# Side-chain recognition between a minibinder and a YecA family protein

The target is a YecA family protein from Alteromonadaceae.

Target sequence: MSDVTLPDYDDFDFLLQNNKLPCSASEVHGILCGSICGGMSEASREWLSIVRDFCLDGESVPEDVVSAMINLYKATFEQLKDGQLAFQIYLPEDDVSLTERAETLIEWLNGFLSSIGVQSVNLQAADEEIREAFQDLVAISKMDTELEETEENFQSFEEIVEYIRITAILCFGEFGDALPEDLPNKPTLH

Starting binder sequence: LSKYLSPDEYERFLRLKRIARALLRGSFRVHIPTPEEREARGGYTRREQAADEFAREEFGEEAVTR

Here is the predicted structure of the unmutated complex.
């Protein structure tokens, strides 16, 4: 069982900005999640090539950033193994505007979907509900981010985030580098 | 799908799916950026292009156009 938390979002995002990376923390987390959910092993560093290609046009990732990304990858992998009790989508805190949170969610989705594409998972062989959920994620990645800050929209946004979160967990269950037991990710409710 | 979720979790997932789809038809509509908005962002990113390619391959051209 994992009780690992991710690094502070603002600290990680600041590290990226300081090193002139054009990706947000959410985009990086999305790429890592797509790699993991698509079958990449816990010990792998192949996701680094994906980050270089998608964020840096193949240029080298600064060493301080590489170290932080390795830690984020390991923490994220542990969270996905623990499923609904641990895994969280990496977004800025609620002290930013709803529009900004929505924009970073879309960045997360673009990272996730692109990285899933690199993994070449056999989505056609998955349960129909997983395929439909991915179709919904594509649609969400194109949603209008100009959202009025009403109580209804705050709640609706959180429900969308939750849908995406569970979809990623299901994807990990279907395609991830699962434990030898190959048990559903949900039996570890602690 | 029930292999991965308890019955209660499955019901919740289906409820969330219904909510998300309703929101996409209403308050959270799909928006294709204008050329001006795209230029303000520096154009399409590699991630956006790759996500569109994934969507096109899996769900057809309709998934990436209006």

Every structure and every verdict on binding here comes from a computed prediction, not a measurement.

## The helical contacts

The variant F59I/A63K is predicted to bind much worse than the starting design. In binder helix 3, Phe59 lies against the target's Phe134, Gln135 and Val138; isoleucine no longer reaches Val138, and the new loop residue Lys63 finds no lasting partner. Poorer coverage of this largely nonpolar patch is a plausible cause, although the mutations are not tested separately.

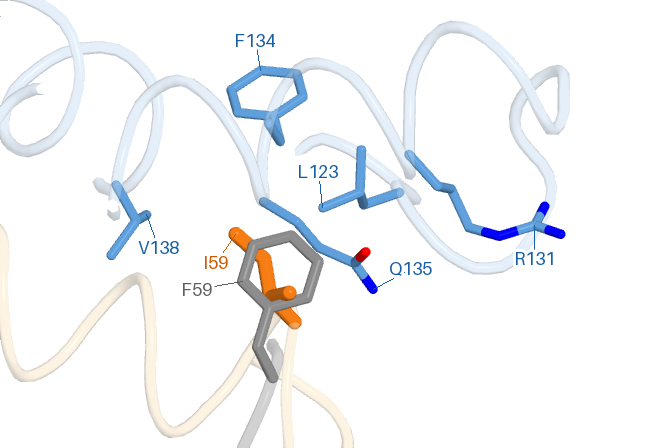
F59I beside target Phe134, Gln135 and Val138, with the old side chain gray, the new one orange and target residues blue. Throughout, dashed lines are the polar contacts of just the one model drawn; the text follows the consensus of the predictions, so the two can differ.

With K17M/E58N, the modelled interaction gets stronger. In helix 1, Met17 keeps the contact with target Tyr163 but gives up lysine's salt bridge to Glu132. In helix 3, Asn58 stays against target Leu123 without glutamate's hydrogen bond to Gln124. Binder Tyr10 and Phe13 gain contacts with target Glu129 and Ala133, respectively, which may offset these losses. The variant becomes the parent sequence, on which further mutations are made.

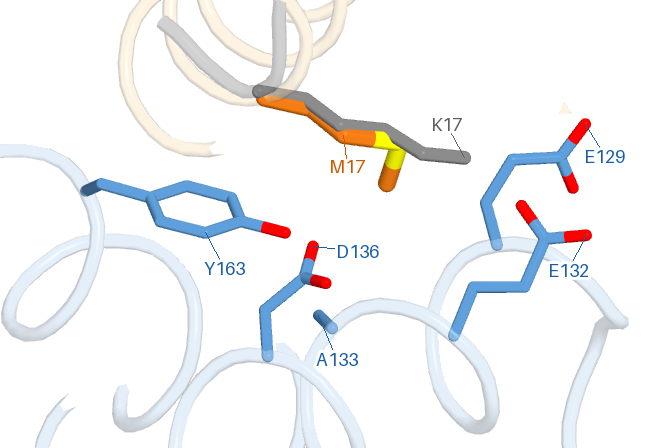
K17M among target Glu129, Glu132, Ala133 and Tyr163.

I32M/F59Q is predicted to be severely damaging. In the parent sequence, loop residue Ile32 rests on target Lys142, and Phe59 covers target Leu123, Phe134, Gln135 and Val138. The variant cannot be placed reliably, so its contacts are unknown, but a polar amide is probably a poor substitute for the ring.

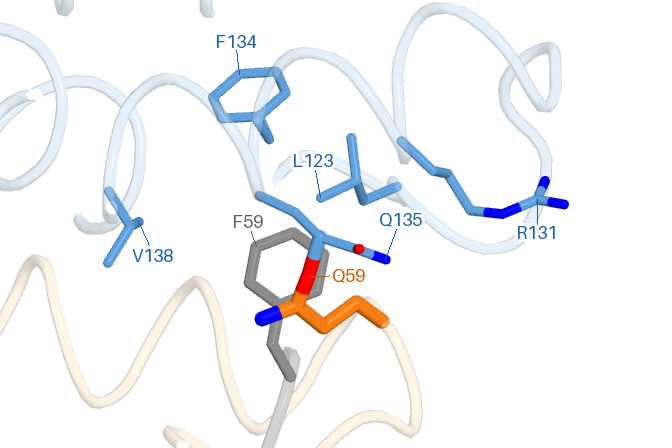
F59Q with target Leu123, Phe134, Gln135 and Val138.

L1M/A50L is predicted to bind better, and both mutations enter the parent sequence. In helix 3, Leu50 meets the same target residues as alanine, Phe54 and Ser114, and may fill the space between them more fully. The binder's first residue, which only grazed target Asp127, now has no stable contact. Position 50 is thus the likelier source of the gain, though this is an inference.

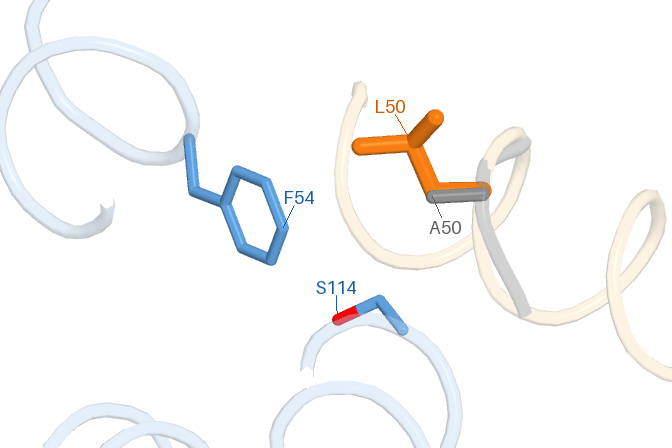
A50L next to target Phe54 and Ser114.

## The loops and the helices beside them

The modelled interaction becomes much weaker with L5E/A63Y. Leu5, in the binder's N-terminal loop, leans on target Leu170, whereas Glu5 holds on to nothing. Tyr63 turns a marginal position into a hydrogen-bond partner for target Gln135, but this does not rescue the variant. A carboxylate is probably ill suited to the hydrophobic surface that leucine covered.

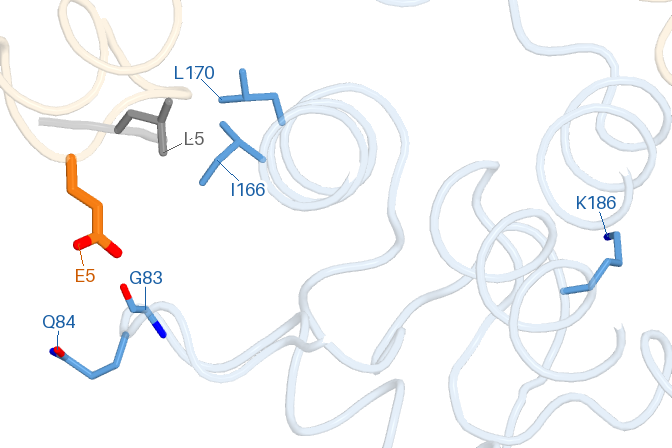
L5E near target Gln84, Ile166 and Leu170.

L16A/R29M is also predicted to bind far worse. Leu16 in helix 1 spans target Glu159, Glu162 and Tyr163, and the shorter alanine loses Glu159. In the following loop, Met29 lacks the main-chain hydrogen bond that Arg29 makes with target Asp144. Since that bond needs no particular side chain, its loss suggests that the loop sits differently.

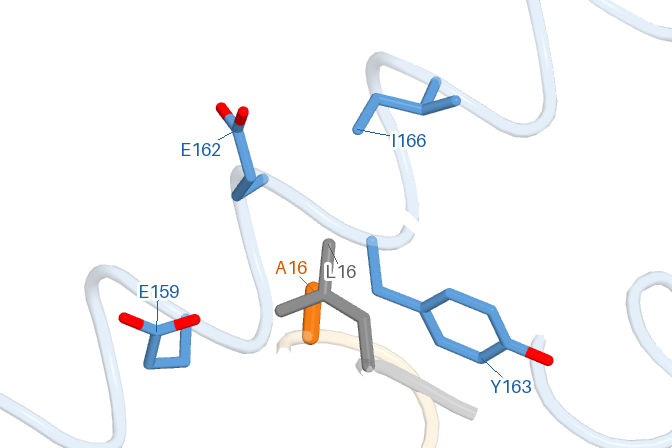
L16A facing target Glu159, Glu162 and Tyr163.

For L24R/R29Q, the prediction is again much weaker binding. Here Gln29 preserves the main-chain bond to target Asp144, which directs suspicion to helix 1. Arg24 gains a salt bridge to target Asp136 and still touches Ala139, but loses leucine's contact with Ile140, while binder Phe28 parts from target Phe157. An added charge pair apparently cannot replace this hydrophobic packing.

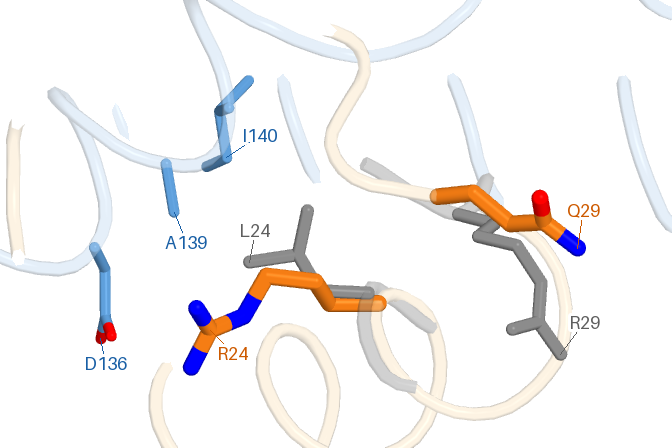
L24R/R29Q with target Asp136, Ala139 and Ile140.

R47E/F54M, in helix 3, is predicted to be highly damaging, and no trustworthy bound arrangement emerges. In the parent sequence, Arg47 forms a salt bridge with target Glu27 and a hydrogen bond to the backbone of target Phe54. The binder's own Phe54 nestles among target Leu113, Ile116, Gly117 and Phe134. Either an acid facing Glu27 or the removal of that ring could explain the result.

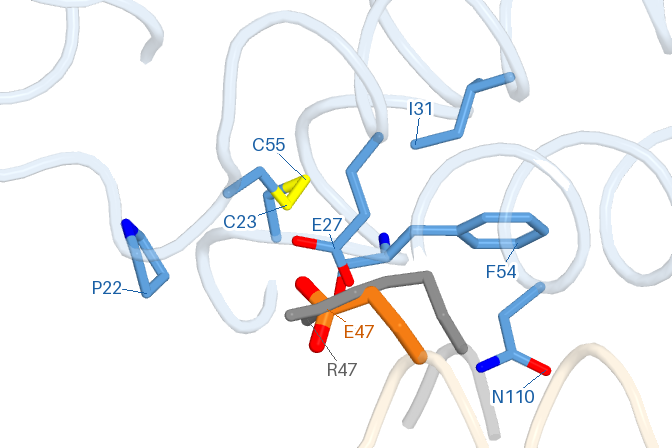
R47E laid onto the earlier design's pose, with target Cys23, Glu27, Phe54 and Asn110.

L16Y/A51G greatly weakens the modelled interaction. The binder shifts, and Tyr16 meets target Ile166 instead of Glu159, Glu162 and Tyr163. Gly51, like the alanine it replaces, only brushes the target. Tyrosine may be too bulky for leucine's place, and glycine may destabilize helix 3.

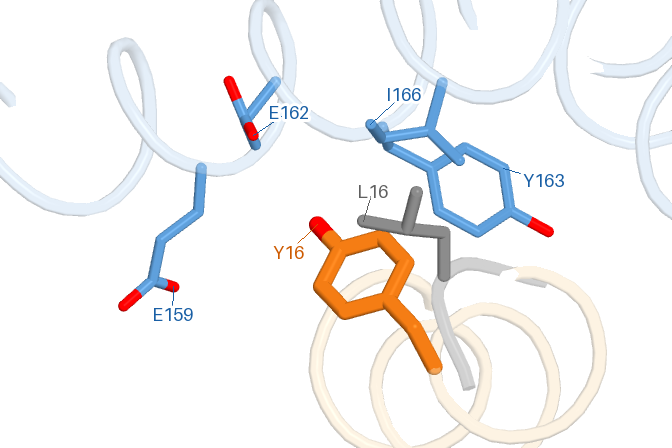
L16Y near target Glu162, Tyr163 and Ile166, with the old binder laid onto the new pose.

Much poorer binding is predicted for S27L/R47F. Loop position 27 stays peripheral, while Phe47 lies against much of arginine's old site and adds target Cys55 and Ser114. However, the salt bridge to target Glu27 and the hydrogen bond to target Phe54 disappear, and the binder moves. Bulk alone seems not to replace arginine's polar interactions.

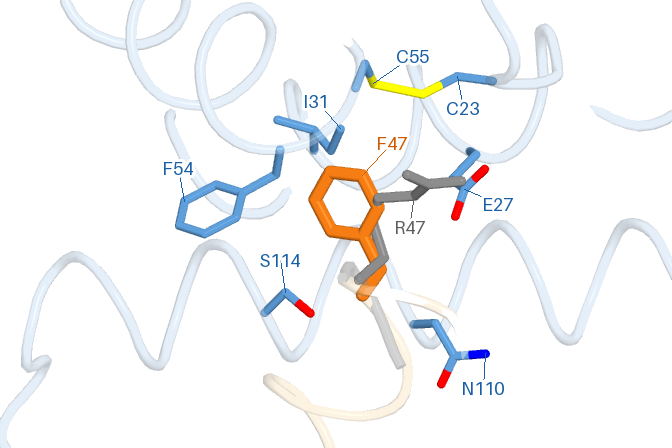
R47F among target Glu27, Ile31, Phe54, Cys55 and Ser114.

## Around target Leu170 and Lys142

Y4L/L5F/V64A is predicted to bind far worse than the parent sequence. Leu4 remains beside target Gly173 but loses tyrosine's hydrogen bond to that residue's backbone and its contact with target Leu183. Phe5 extends beyond target Leu170 to Gln84, Ile166 and Ile169, and the backbone of Ala64 bonds to target Lys142. These additions may come at the expense of fit elsewhere, since binder Leu16 and Phe28 both lose contacts.

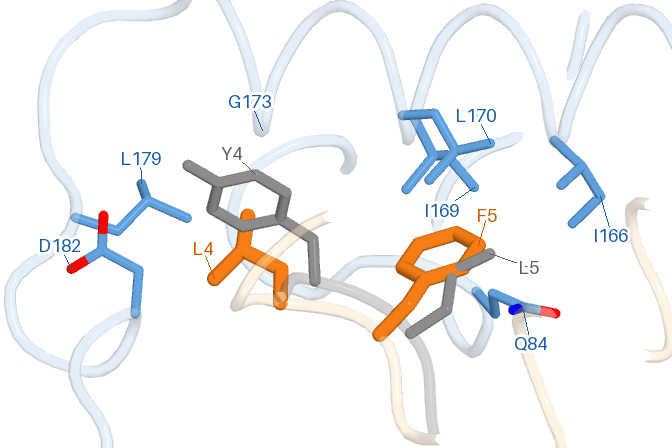
Y4L/L5F alongside target Gln84, Ile169, Leu170 and Gly173.

With L5Q/E9H/D52S, the modelled interaction weakens sharply. Gln5 lets go of target Leu170, and Ser52 in helix 3 cannot reproduce aspartate's salt bridge to target Lys142. His9 in helix 1 picks up target Leu85, where glutamate barely reached the target at all. The hydrophobic loss, the electrostatic loss or both could be responsible.

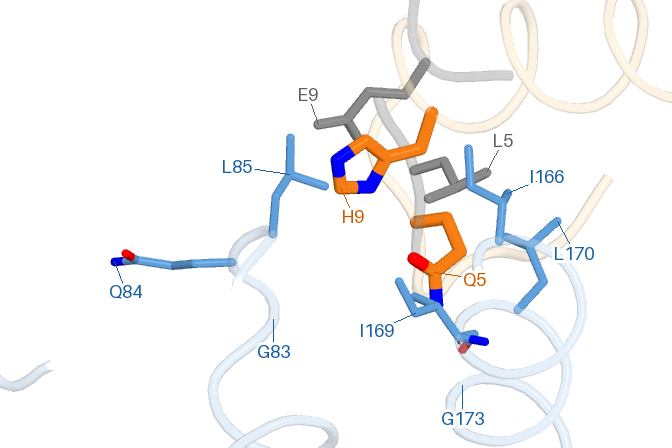
L5Q/E9H near target Gln84, Leu85 and Leu170.

S27H/D52Q is predicted to be strongly damaging. Unlike the peripheral serine, His27 makes hydrogen bonds with target Ser156 and Glu159, but neutral Gln52 abandons target Lys142, and the binder changes position. Both replacements of Asp52 accompany a large predicted loss, which suggests that its charge matters, although neither is made alone.

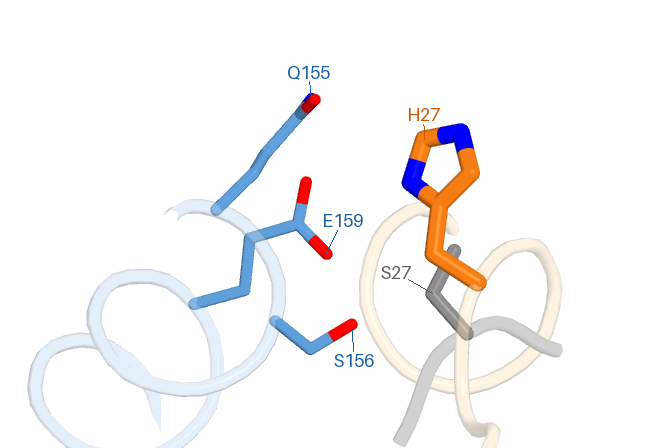
S27H beside target Gln155, Ser156 and Glu159, with the old binder laid onto the new pose.

## The surface around target Tyr163

M1L/A20V/L50M is predicted to be advantageous and becomes the parent sequence. In helix 1, Ala20 touches only target Tyr163, while valine also reaches Ile140 and Ile160. Met50 keeps target Phe54 and Ser114 as partners, and the restored Leu1 skims target Asp127. Valine's added methyl groups plausibly fill a hydrophobic gap, but their share of the gain is not isolated.

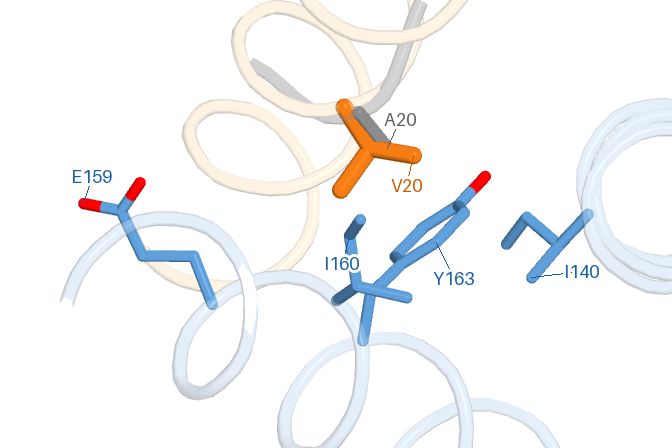
A20V among target Ile140, Ile160 and Tyr163.

L1R/F13M/R46M makes the modelled interaction much weaker. In helix 1, Met13 retains target Ile166 and Leu170 but trades Ala133 and Tyr163 for Gln84 and Ile169. Met46 stays on target Phe54 without arginine's salt bridge to Asp53, while Arg1 forms a new one with target Glu174. The binder is displaced, perhaps because the lost ring and charge pair help to position it.

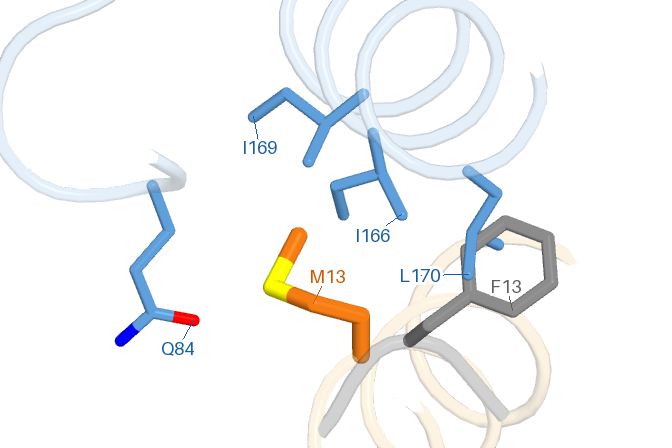
F13M with target Gln84, Ile166, Ile169 and Leu170, the old binder laid onto the new pose.

## The interface as a whole

The best design carries K17M/A20V/A50M/E58N and is predicted to bind far better than the starting design.

Final binder sequence: LSKYLSPDEYERFLRLMRIVRALLRGSFRVHIPTPEEREARGGYTRREQMADEFARENFGEEAVTR

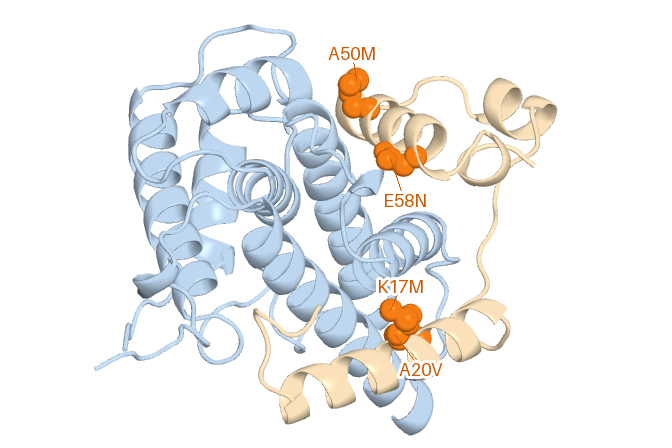
The final complex, with the target pale blue, the binder pale orange and the side chains that differ from the start as orange spheres.

Because every variant combines mutations, preferences at single positions remain inferences. The predictions favor a continuous hydrophobic face on binder helix 1: Phe13, Leu16, Met17, Val20 and Leu24, set against a target surface that includes Ile140, Ile160, Tyr163 and Ile166. In the flanking loops, the best design keeps Tyr4 bonded to target Gly173, Leu5 on target Leu170, a broadly packed Phe28, and main-chain bonds from positions 29 and 31 to target Asp144 and Lys142.

On helix 3, the predictions favor aromatic rings at 54 and 59 around target Phe134, and leucine or methionine at 50. Complementary charges accompany them: binder Arg46, Arg47 and Asp52 pair with target Asp53, Glu27 and Lys142, respectively.

The predictions disfavor polar replacements at 5, 24 or 59, a much smaller or larger residue at 16, and removal of the helix 3 salt bridges. They favor modest nonpolar growth where the binder already touches the target, as at 20 and 50, over new polar contacts gained at the cost of existing packing.